The target is a DUF1707 domain-containing protein from Streptomonospora.

Target sequence: MEQPPTPGPRKRVSDAEREETAKHLGDAFAEGRLDLEEFDRRNTAAHEAVFDDELRDLVTDLPAPGEGAATPHRRSPAVEEDVVELFTEMATLRRRGDWAVPRRLRVSSRYGGVRLDMGEATIRHPVVEIELAVHAAGTLLVLPEGATANVDELRTKYANVYSKVAAAPRSDAVHFVVRGETYAGSVRIRYARGRKR

Starting nanobody, numbered sequentially and not by an antibody scheme: QVQLQESGGGLVQAGGSLRLSCAASGSIDSDYIMTWYRQAPGKQREWVATMTAGGKAIYASSVEGRFTLSRDNAKNTVYLQMNSLKPEDTAVYYCNLFDFNGEYWGQGTQVTVSS

Co-folded model of the target and the binder:
Amino acid sequence: MEQPPTPGPRKRVSDAEREETAKHLGDAFAEGRLDLEEFDRRNTAAHEAVFDDELRDLVTDLPAPGEGAATPHRRSPAVEEDVVELFTEMATLRRRGDWAVPRRLRVSSRYGGVRLDMGEATIRHPVVEIELAVHAAGTLLVLPEGATANVDELRTKYANVYSKVAAAPRSDAVHFVVRGETYAGSVRIRYARGRKR
Amino acid sequence: QVQLQESGGGLVQAGGSLRLSCAASGSIDSDYIMTWYRQAPGKQREWVATMTAGGKAIYASSVEGRFTLSRDNAKNTVYLQMNSLKPEDTAVYYCNLFDFNGEYWGQGTQVTVSS
Repeated sequence: MEQPPTPGPRKRVSDAEREETAKHLGDAFAEGRLDLEEFDRRNTAAHEAVFDDELRDLVTDLPAPGEGAATPHRRSPAVEEDVVELFTEMATLRRRGDWAVPRRLRVSSRYGGVRLDMGEATIRHPVVEIELAVHAAGTLLVLPEGATANVDELRTKYANVYSKVAAAPRSDAVHFVVRGETYAGSVRIRYARGRKR
Repeated sequence: QVQLQESGGGLVQAGGSLRLSCAASGSIDSDYIMTWYRQAPGKQREWVATMTAGGKAIYASSVEGRFTLSRDNAKNTVYLQMNSLKPEDTAVYYCNLFDFNGEYWGQGTQVTVSS
């Protein structure tokens, strides 16, 4: 018969310790280890914590700090040939011009903005999936004219999705499925603008 | 091109108040989103508050009840009223404007709260 562990002595935490835990939670959210609701709950609790065990309990099920972008995650996508993963910590992730859009694009941003301009891009797939994990920055998606985008599986917290593109798929046009999670940074979707004169 | 100008930062004693302004110039859509972020030295950027496109203000839990957003659409300016300031509010405060043309950042304004 096992009993719960006896709580040890508690120490008050500093502002720096609260911020370090919040950073750890933000990294976990950006890496897809926490969904939006769990991230929001834990992030709020981290900012309100008074004692060291309160902070520790928020991250016990997460990898130690620094196990992020260098992990074998890049090797896992070899199962799907046309999957591209993009990550930024602070710089704007930008794609424009004649770039090749993969079938699945996973975009993770810690604090950098995301601007994907697909107006002149090469798109060889009838359906393109865009998975977002964006924290504290905006995402702008610019689609080729005639394309459609579904955003029903995109979850946002402290942010909104603003789309000016048609939602219903068409058999003769590229359809974008935008999903994933954002925190404190809105998503805007529009068509590419012709440079009419 | 859109340019953002923050102002209103400075040194203040704990318990004091400051009002930050973020004024946008250039061609912007009327449905813009304005967000304040802050970053202390050696720390990651933190979300502070957002004025949504519909004009609703939302706040991070660490500042709710102490900070208030307001907007002056005639001047394309958003204000952050910061009351009951604490030393942990010390940071560079950045405004961010996001419309359908793009996302724009100010250069930042320093807020320092002494104990």

All structures and binding effects described here come from computed models of the complex, not from measurements.

## Mutant 1: Asn101→Phe

The predicted effect of Asn101→Phe on binding is strongly unfavorable. In the binder's CDR3, Asn101 hydrogen-bonds to target Arg193 and, through its backbone, to target Arg115. Phenylalanine makes neither bond and only grazes target Arg190. The binder also moves, costing Asp31 its salt bridge to target Arg188 and Tyr37 its hydrogen bond to the backbone of target Ala184. The bulky ring probably fits poorly among these arginines. The starting design remains the reference, the best design so far.

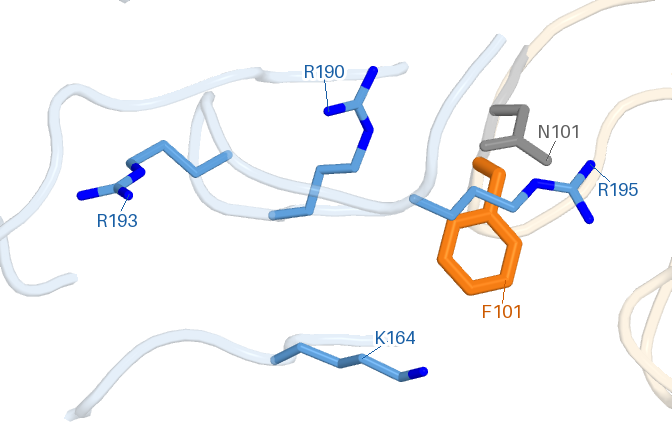
Asn101→Phe near target Lys164, Arg190, Arg193 and Arg195, with the old side chain in gray, the new one in orange and target residues in blue. Throughout, dashed lines are the polar contacts of just the one model drawn; the discussion ignores those that don't recur across predictions.

## Mutant 2: Ile33→Thr

Against the reference, Ile33→Thr likely wins on predicted binding. Ile33, in CDR1, lies against Tyr162 and Arg188, both on strands of the target. Threonine gives up that packing and hydrogen-bonds to Arg188, which suggests that the arginine's charged tip is better served by a polar partner than by a hydrocarbon. This mutant becomes the reference.

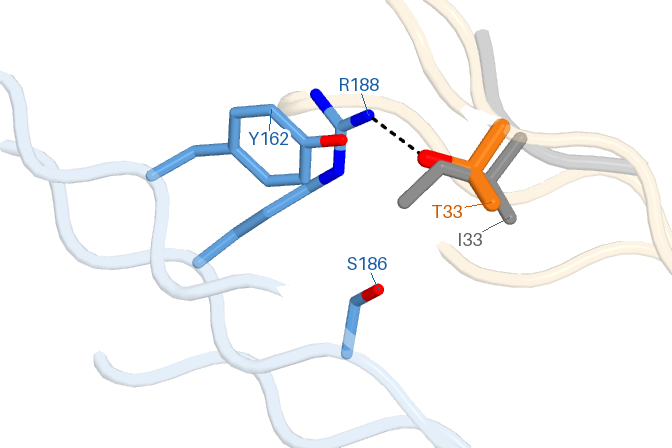
Ile33→Thr with target Tyr162, Ser186 and Arg188.

## Mutant 3: Phe100→Asp

Phe100→Asp is computed to bind more weakly than the reference. Phe100, in CDR3, nestles among target Tyr162, Lys164, Arg188, Ile189 and Arg190, with a backbone hydrogen bond to Arg190. Aspartate keeps that bond, still touches Lys164 and Arg190, and forms salt bridges to Lys164 and Arg188. Binder Asp31 also pairs with Lys164. The contacts with Tyr162 and Ile189 disappear, however, and in this design the new charge pairs apparently do not make up for the ring. Phe100 stays.

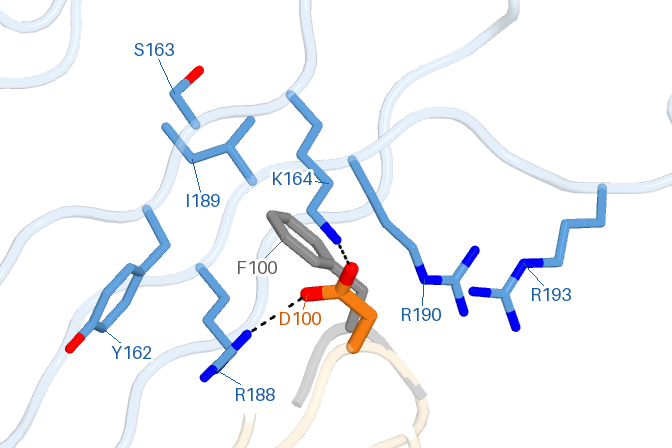
Phe100→Asp among target Tyr162, Lys164, Arg188, Ile189 and Arg190.

## Mutant 4: Phe100→Val

With Phe100→Val, predicted binding suffers badly. The model gives no reliable placement of the binder, so there are no new contacts to compare with the old. Valine may be too short to span the patch from target Tyr162 to Arg190, and unlike aspartate it has no charge to offer in exchange. The reference is unchanged.

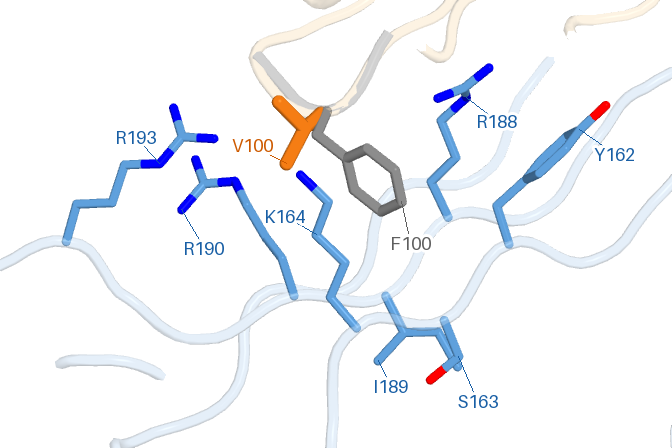
Phe100→Val laid onto the earlier design's pose, with target Tyr162, Lys164, Arg188, Ile189 and Arg190.

## Mutant 5: Thr33→Asp

If Thr33→Asp is made, the binder is expected to bind the target better. Threonine's hydrogen bond to target Arg188 becomes a salt bridge, and the aspartate also hydrogen-bonds to the side chain and backbone of target Ser186. A carboxylate seems well matched to this pairing of a positive charge and a hydroxyl.

The binder also settles differently, which may contribute. In its framework, Tyr37 meets target Tyr111 but loses its bond to the backbone of target Ala184. Gln44 leaves target Lys23 and Tyr111 for Met90, and Arg45 bonds to the backbone of that methionine. Asp33 is carried forward.

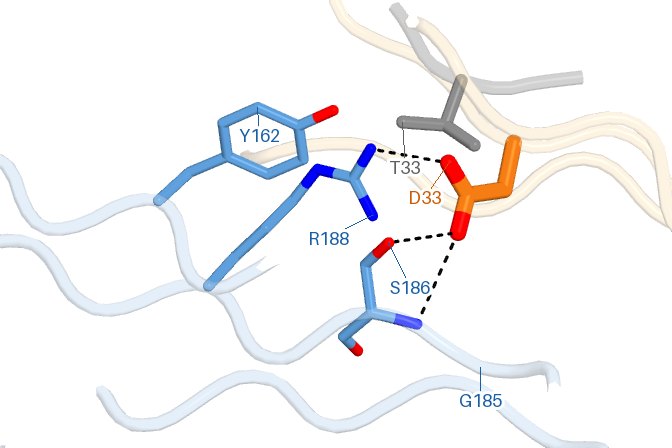
Thr33→Asp with target Tyr162, Ser186 and Arg188.

## Mutant 6: Ile58→Trp

The modelled effect of Ile58→Trp on binding is favorable. Ile58, in CDR2, touches target loop residues Tyr158 and Ala184. Tryptophan keeps Tyr158 and exchanges Ala184 for Ala159, and its longer side chain plausibly covers the tyrosine better.

Neighboring contacts may share in the gain. Binder Trp47 meets target Tyr158, Phe98 meets target Ser186, and Asp33 gains a hydrogen bond to target Tyr162 while losing the one to the Ser186 backbone. The recent contacts of Tyr37 with target Tyr111 and of Arg45 with the target Met90 backbone also go. The reference now carries Asp33 and Trp58.

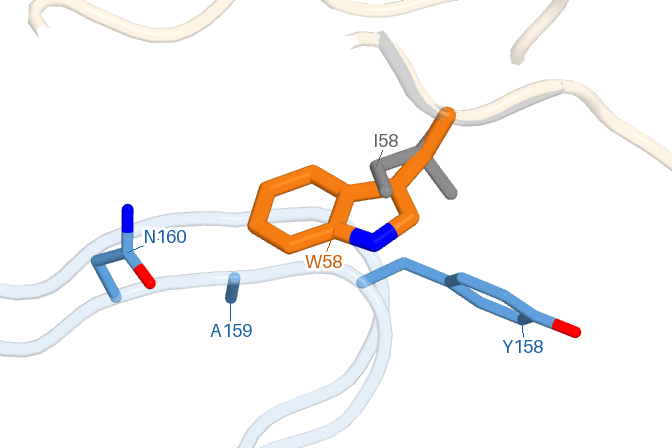
Ile58→Trp by target Tyr158, Ala159 and Asn160, with the old binder laid onto the new pose.

## Mutant 7: Asp31→Glu

Against the reference, Asp31→Glu likely ties on predicted binding. By this stage, CDR1 residue 31 holds target Arg188 only through a backbone hydrogen bond, which glutamate preserves. A main-chain contact would be expected to tolerate a slightly longer acid. Asp31 is retained.

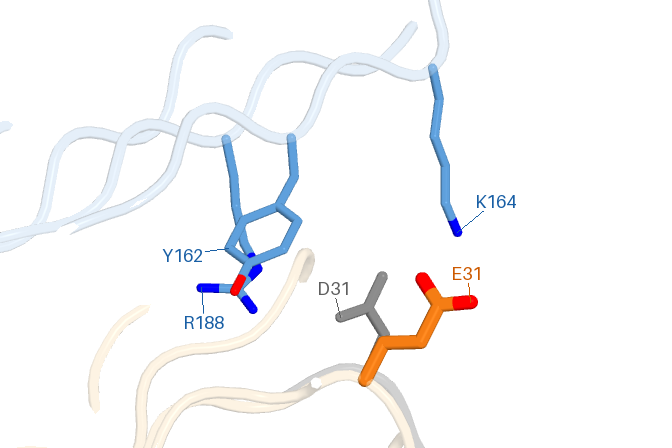
Asp31→Glu with target Tyr162, Lys164 and Arg188.

## Mutant 8: Trp58→Gln

Trp58→Gln and the reference are about equivalent in computed binding. Glutamine still rests against target Tyr158 but no longer reaches Ala159. This suggests that neither the alanine contact nor an aromatic ring is essential, and that a fairly long polar side chain can serve here too. Trp58 stays.

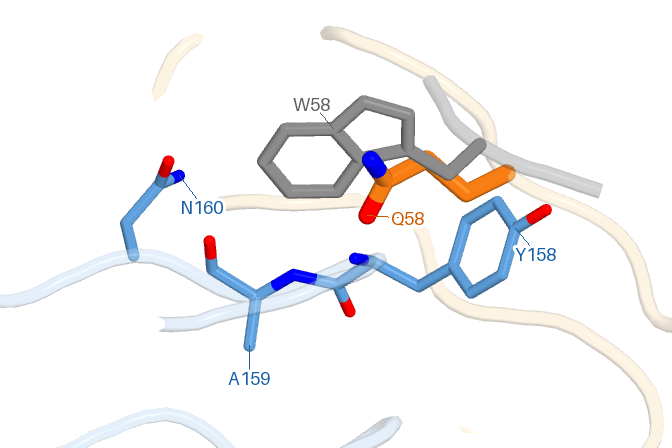
Trp58→Gln beside target Tyr158, Ala159 and Asn160.

## Mutant 9: Phe100→Leu

With Phe100→Leu, modelled binding suffers. Leucine keeps the contacts with target Lys164, Arg188 and Arg190, including the backbone hydrogen bond, but loses Tyr162 and Ile189. Binder Arg45 gains a contact with target Met90. Hydrophobicity alone appears insufficient at position 100, where a flat ring covers more of the patch and can lie against positively charged side chains. The substitution is dropped.

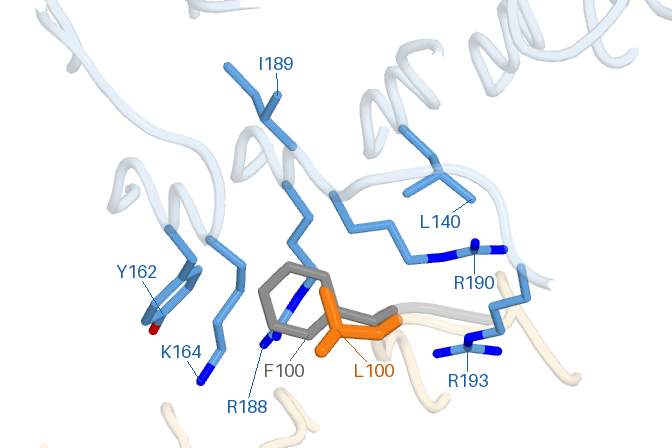
Phe100→Leu among target Tyr162, Lys164, Arg188, Ile189 and Arg190.

## Mutant 10: Tyr32→Met

If Tyr32→Met is made, the binder is predicted to bind about equally well. Tyr32, in CDR1, only brushes target Arg188, and methionine does the same. The ring and its hydroxyl seem to add little to the interface. The reference keeps Tyr32.

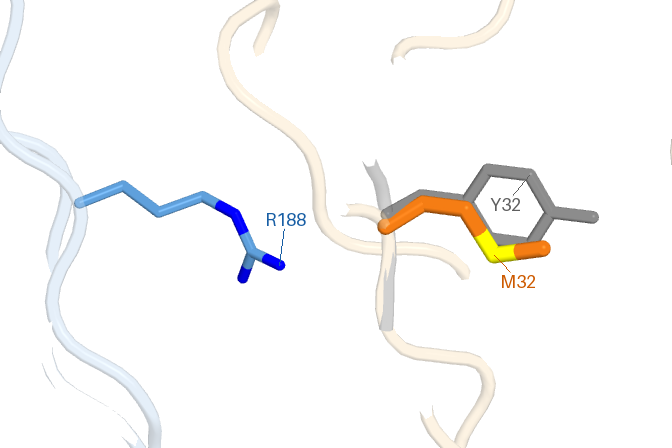
Tyr32→Met near target Arg188.

## Mutant 11: Tyr32→Gln

Tyr32→Gln has essentially no predicted effect on binding. Glutamine's amide could accept a hydrogen bond from an arginine, but it remains at the fringe of target Arg188, as tyrosine does. The substitution is not carried forward.

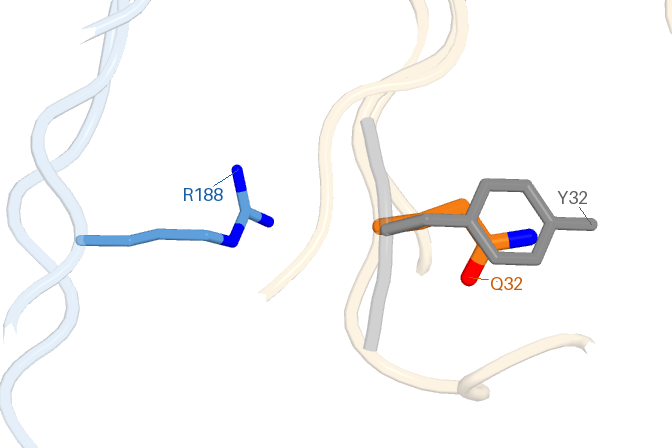
Tyr32→Gln near target Arg188.

## Mutant 12: Phe98→Thr

Against the reference, Phe98→Thr likely loses on computed binding. Phe98, in CDR3, covers target Gly138, Thr139, Leu140, Ser186 and Arg188, and its backbone hydrogen-bonds to Arg188. Threonine keeps that bond and adds another to the same arginine, while binder Asp33 comes to rest against target Tyr162. All of the ring's packing is lost, though, and one extra hydrogen bond is probably poor compensation for uncovering this partly nonpolar surface. Phe98 stays.

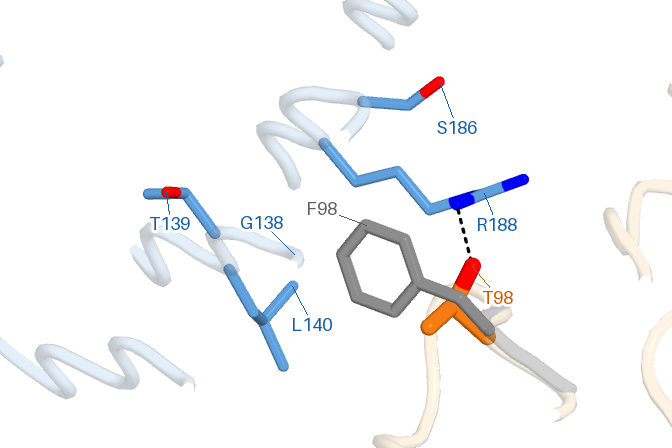
Phe98→Thr with target Gly138, Thr139, Leu140, Ser186 and Arg188.

## Mutant 13: Trp58→Ser

Trp58→Ser is predicted to bind more weakly than the reference. Serine, like glutamine, touches target Tyr158 and misses Ala159, so the local contacts alone do not explain why the two fare differently.

Elsewhere, the binder loses the hydrogen bond from Asp33 to target Tyr162, the Phe98 contact with target Ser186 and the Phe100 contact with target Ile189. Its framework gains contacts, Arg45 with target Met90 and Trp47 with target Ala136. A very short residue at 58 may let the binder sit in a way that loosens CDR1 and CDR3. Trp58 is retained.

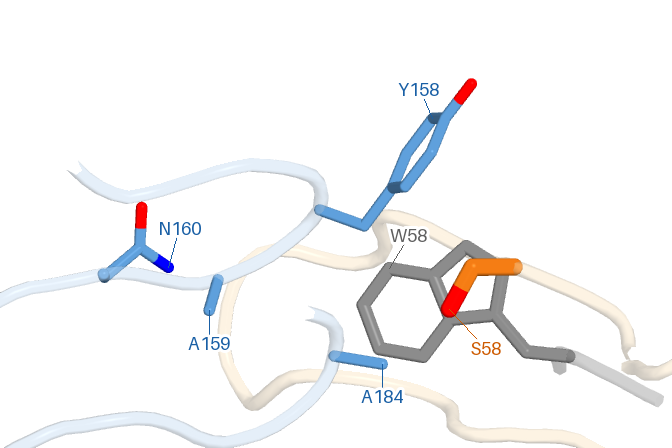
Trp58→Ser with target Tyr158, Ala159, Asn160 and Ala184.

## Mutant 14: Asn101→Thr

With Asn101→Thr, predicted binding is essentially unaffected. Threonine keeps the backbone hydrogen bond to target Arg115 but not the bond to Arg193, and binder Arg45 loses its bond to the backbone of target Tyr111. The Arg193 bond thus looks dispensable, and the earlier penalty for phenylalanine more likely reflects its bulk and the displaced binder. Asn101 stays.

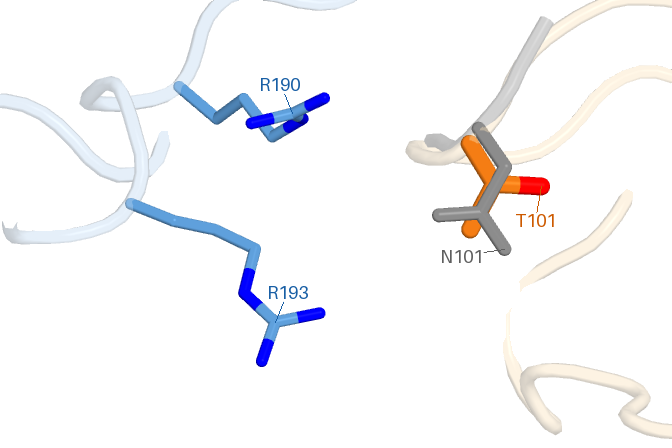
Asn101→Thr near target Arg190 and Arg193.

## Mutant 15: Tyr32→Asp

If Tyr32→Asp is made, the binder is expected to bind about as well as before. Aspartate makes only the same glancing contact with target Arg188 and forms no salt bridge. Compared with position 33, this suggests that an acid helps only where it is placed to engage the arginine. The reference is unchanged.

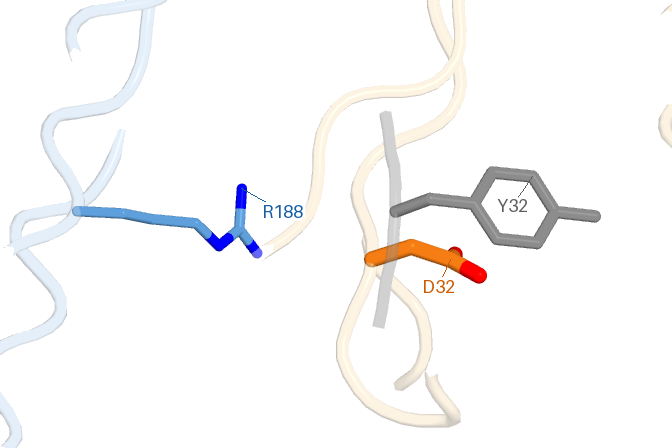
Tyr32→Asp near target Arg188.

## Mutant 16: Phe100→Asp

Made on the reference carrying Asp33 and Trp58, Phe100→Asp has a roughly neutral predicted effect on binding. As in mutant 3, aspartate gives up target Tyr162 and Ile189, forms salt bridges to Lys164 and Arg188, and keeps the backbone bond to Arg190. This time binder Asp33 gains packing against Tyr162, which may offset part of the ring's loss, though the contacts do not settle why the earlier penalty disappears. The cost of a substitution can evidently depend on the rest of the binder. Phe100 is kept.

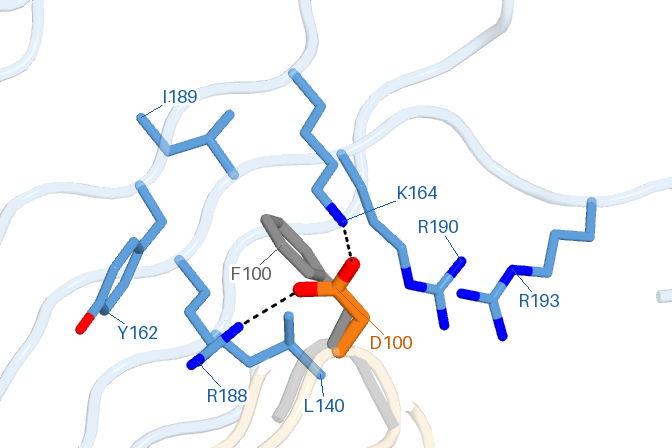
Phe100→Asp with target Leu140, Tyr162, Lys164, Arg188, Ile189 and Arg190.

## The final design

The best design is mutant 6, which differs from the start by Ile33→Asp and Ile58→Trp. It is predicted to bind far better than the starting nanobody, and its interface is modelled with confidence.

Final sequence: QVQLQESGGGLVQAGGSLRLSCAASGSIDSDYDMTWYRQAPGKQREWVATMTAGGKAWYASSVEGRFTLSRDNAKNTVYLQMNSLKPEDTAVYYCNLFDFNGEYWGQGTQVTVSS

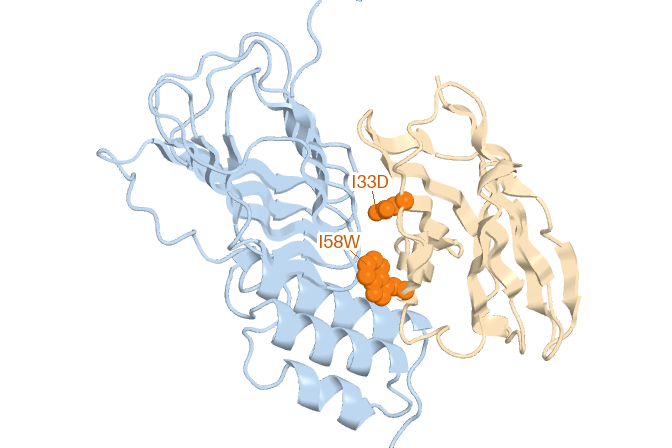
The whole final complex, with the target in pale blue, the binder in pale orange and the side chains of Ile33→Asp and Ile58→Trp as orange spheres.

## What the predictions favor

The modelled interface centers on target Arg188, which binder residues 31, 33, 98 and 100 all engage. The predictions favor aspartate at 33, where it pairs with that arginine and hydrogen-bonds to target Ser186 and Tyr162. They favor phenylalanine at 98, over target Gly138 to Leu140, and at 100, across target Tyr162, Lys164 and Arg188 to Arg190. Aspartate can match the ring at 100, but does so only in the later design.

Position 58 does best with a long side chain, tryptophan or glutamine, against target Tyr158, and position 101 suits a small polar one, asparagine or threonine. Position 32 tolerates every replacement tried, and 31 accepts either acid. Framework residues Tyr37, Arg45 and Trp47 also contact the target, but their preferences are untested.

The predictions argue against a bulky ring at 101, valine or leucine at 100, threonine at 98 and serine at 58. Around this target's positive charges, polar contacts appear to pay when they replace modest packing, as at 33, but give no gain when they cost a well-seated aromatic ring.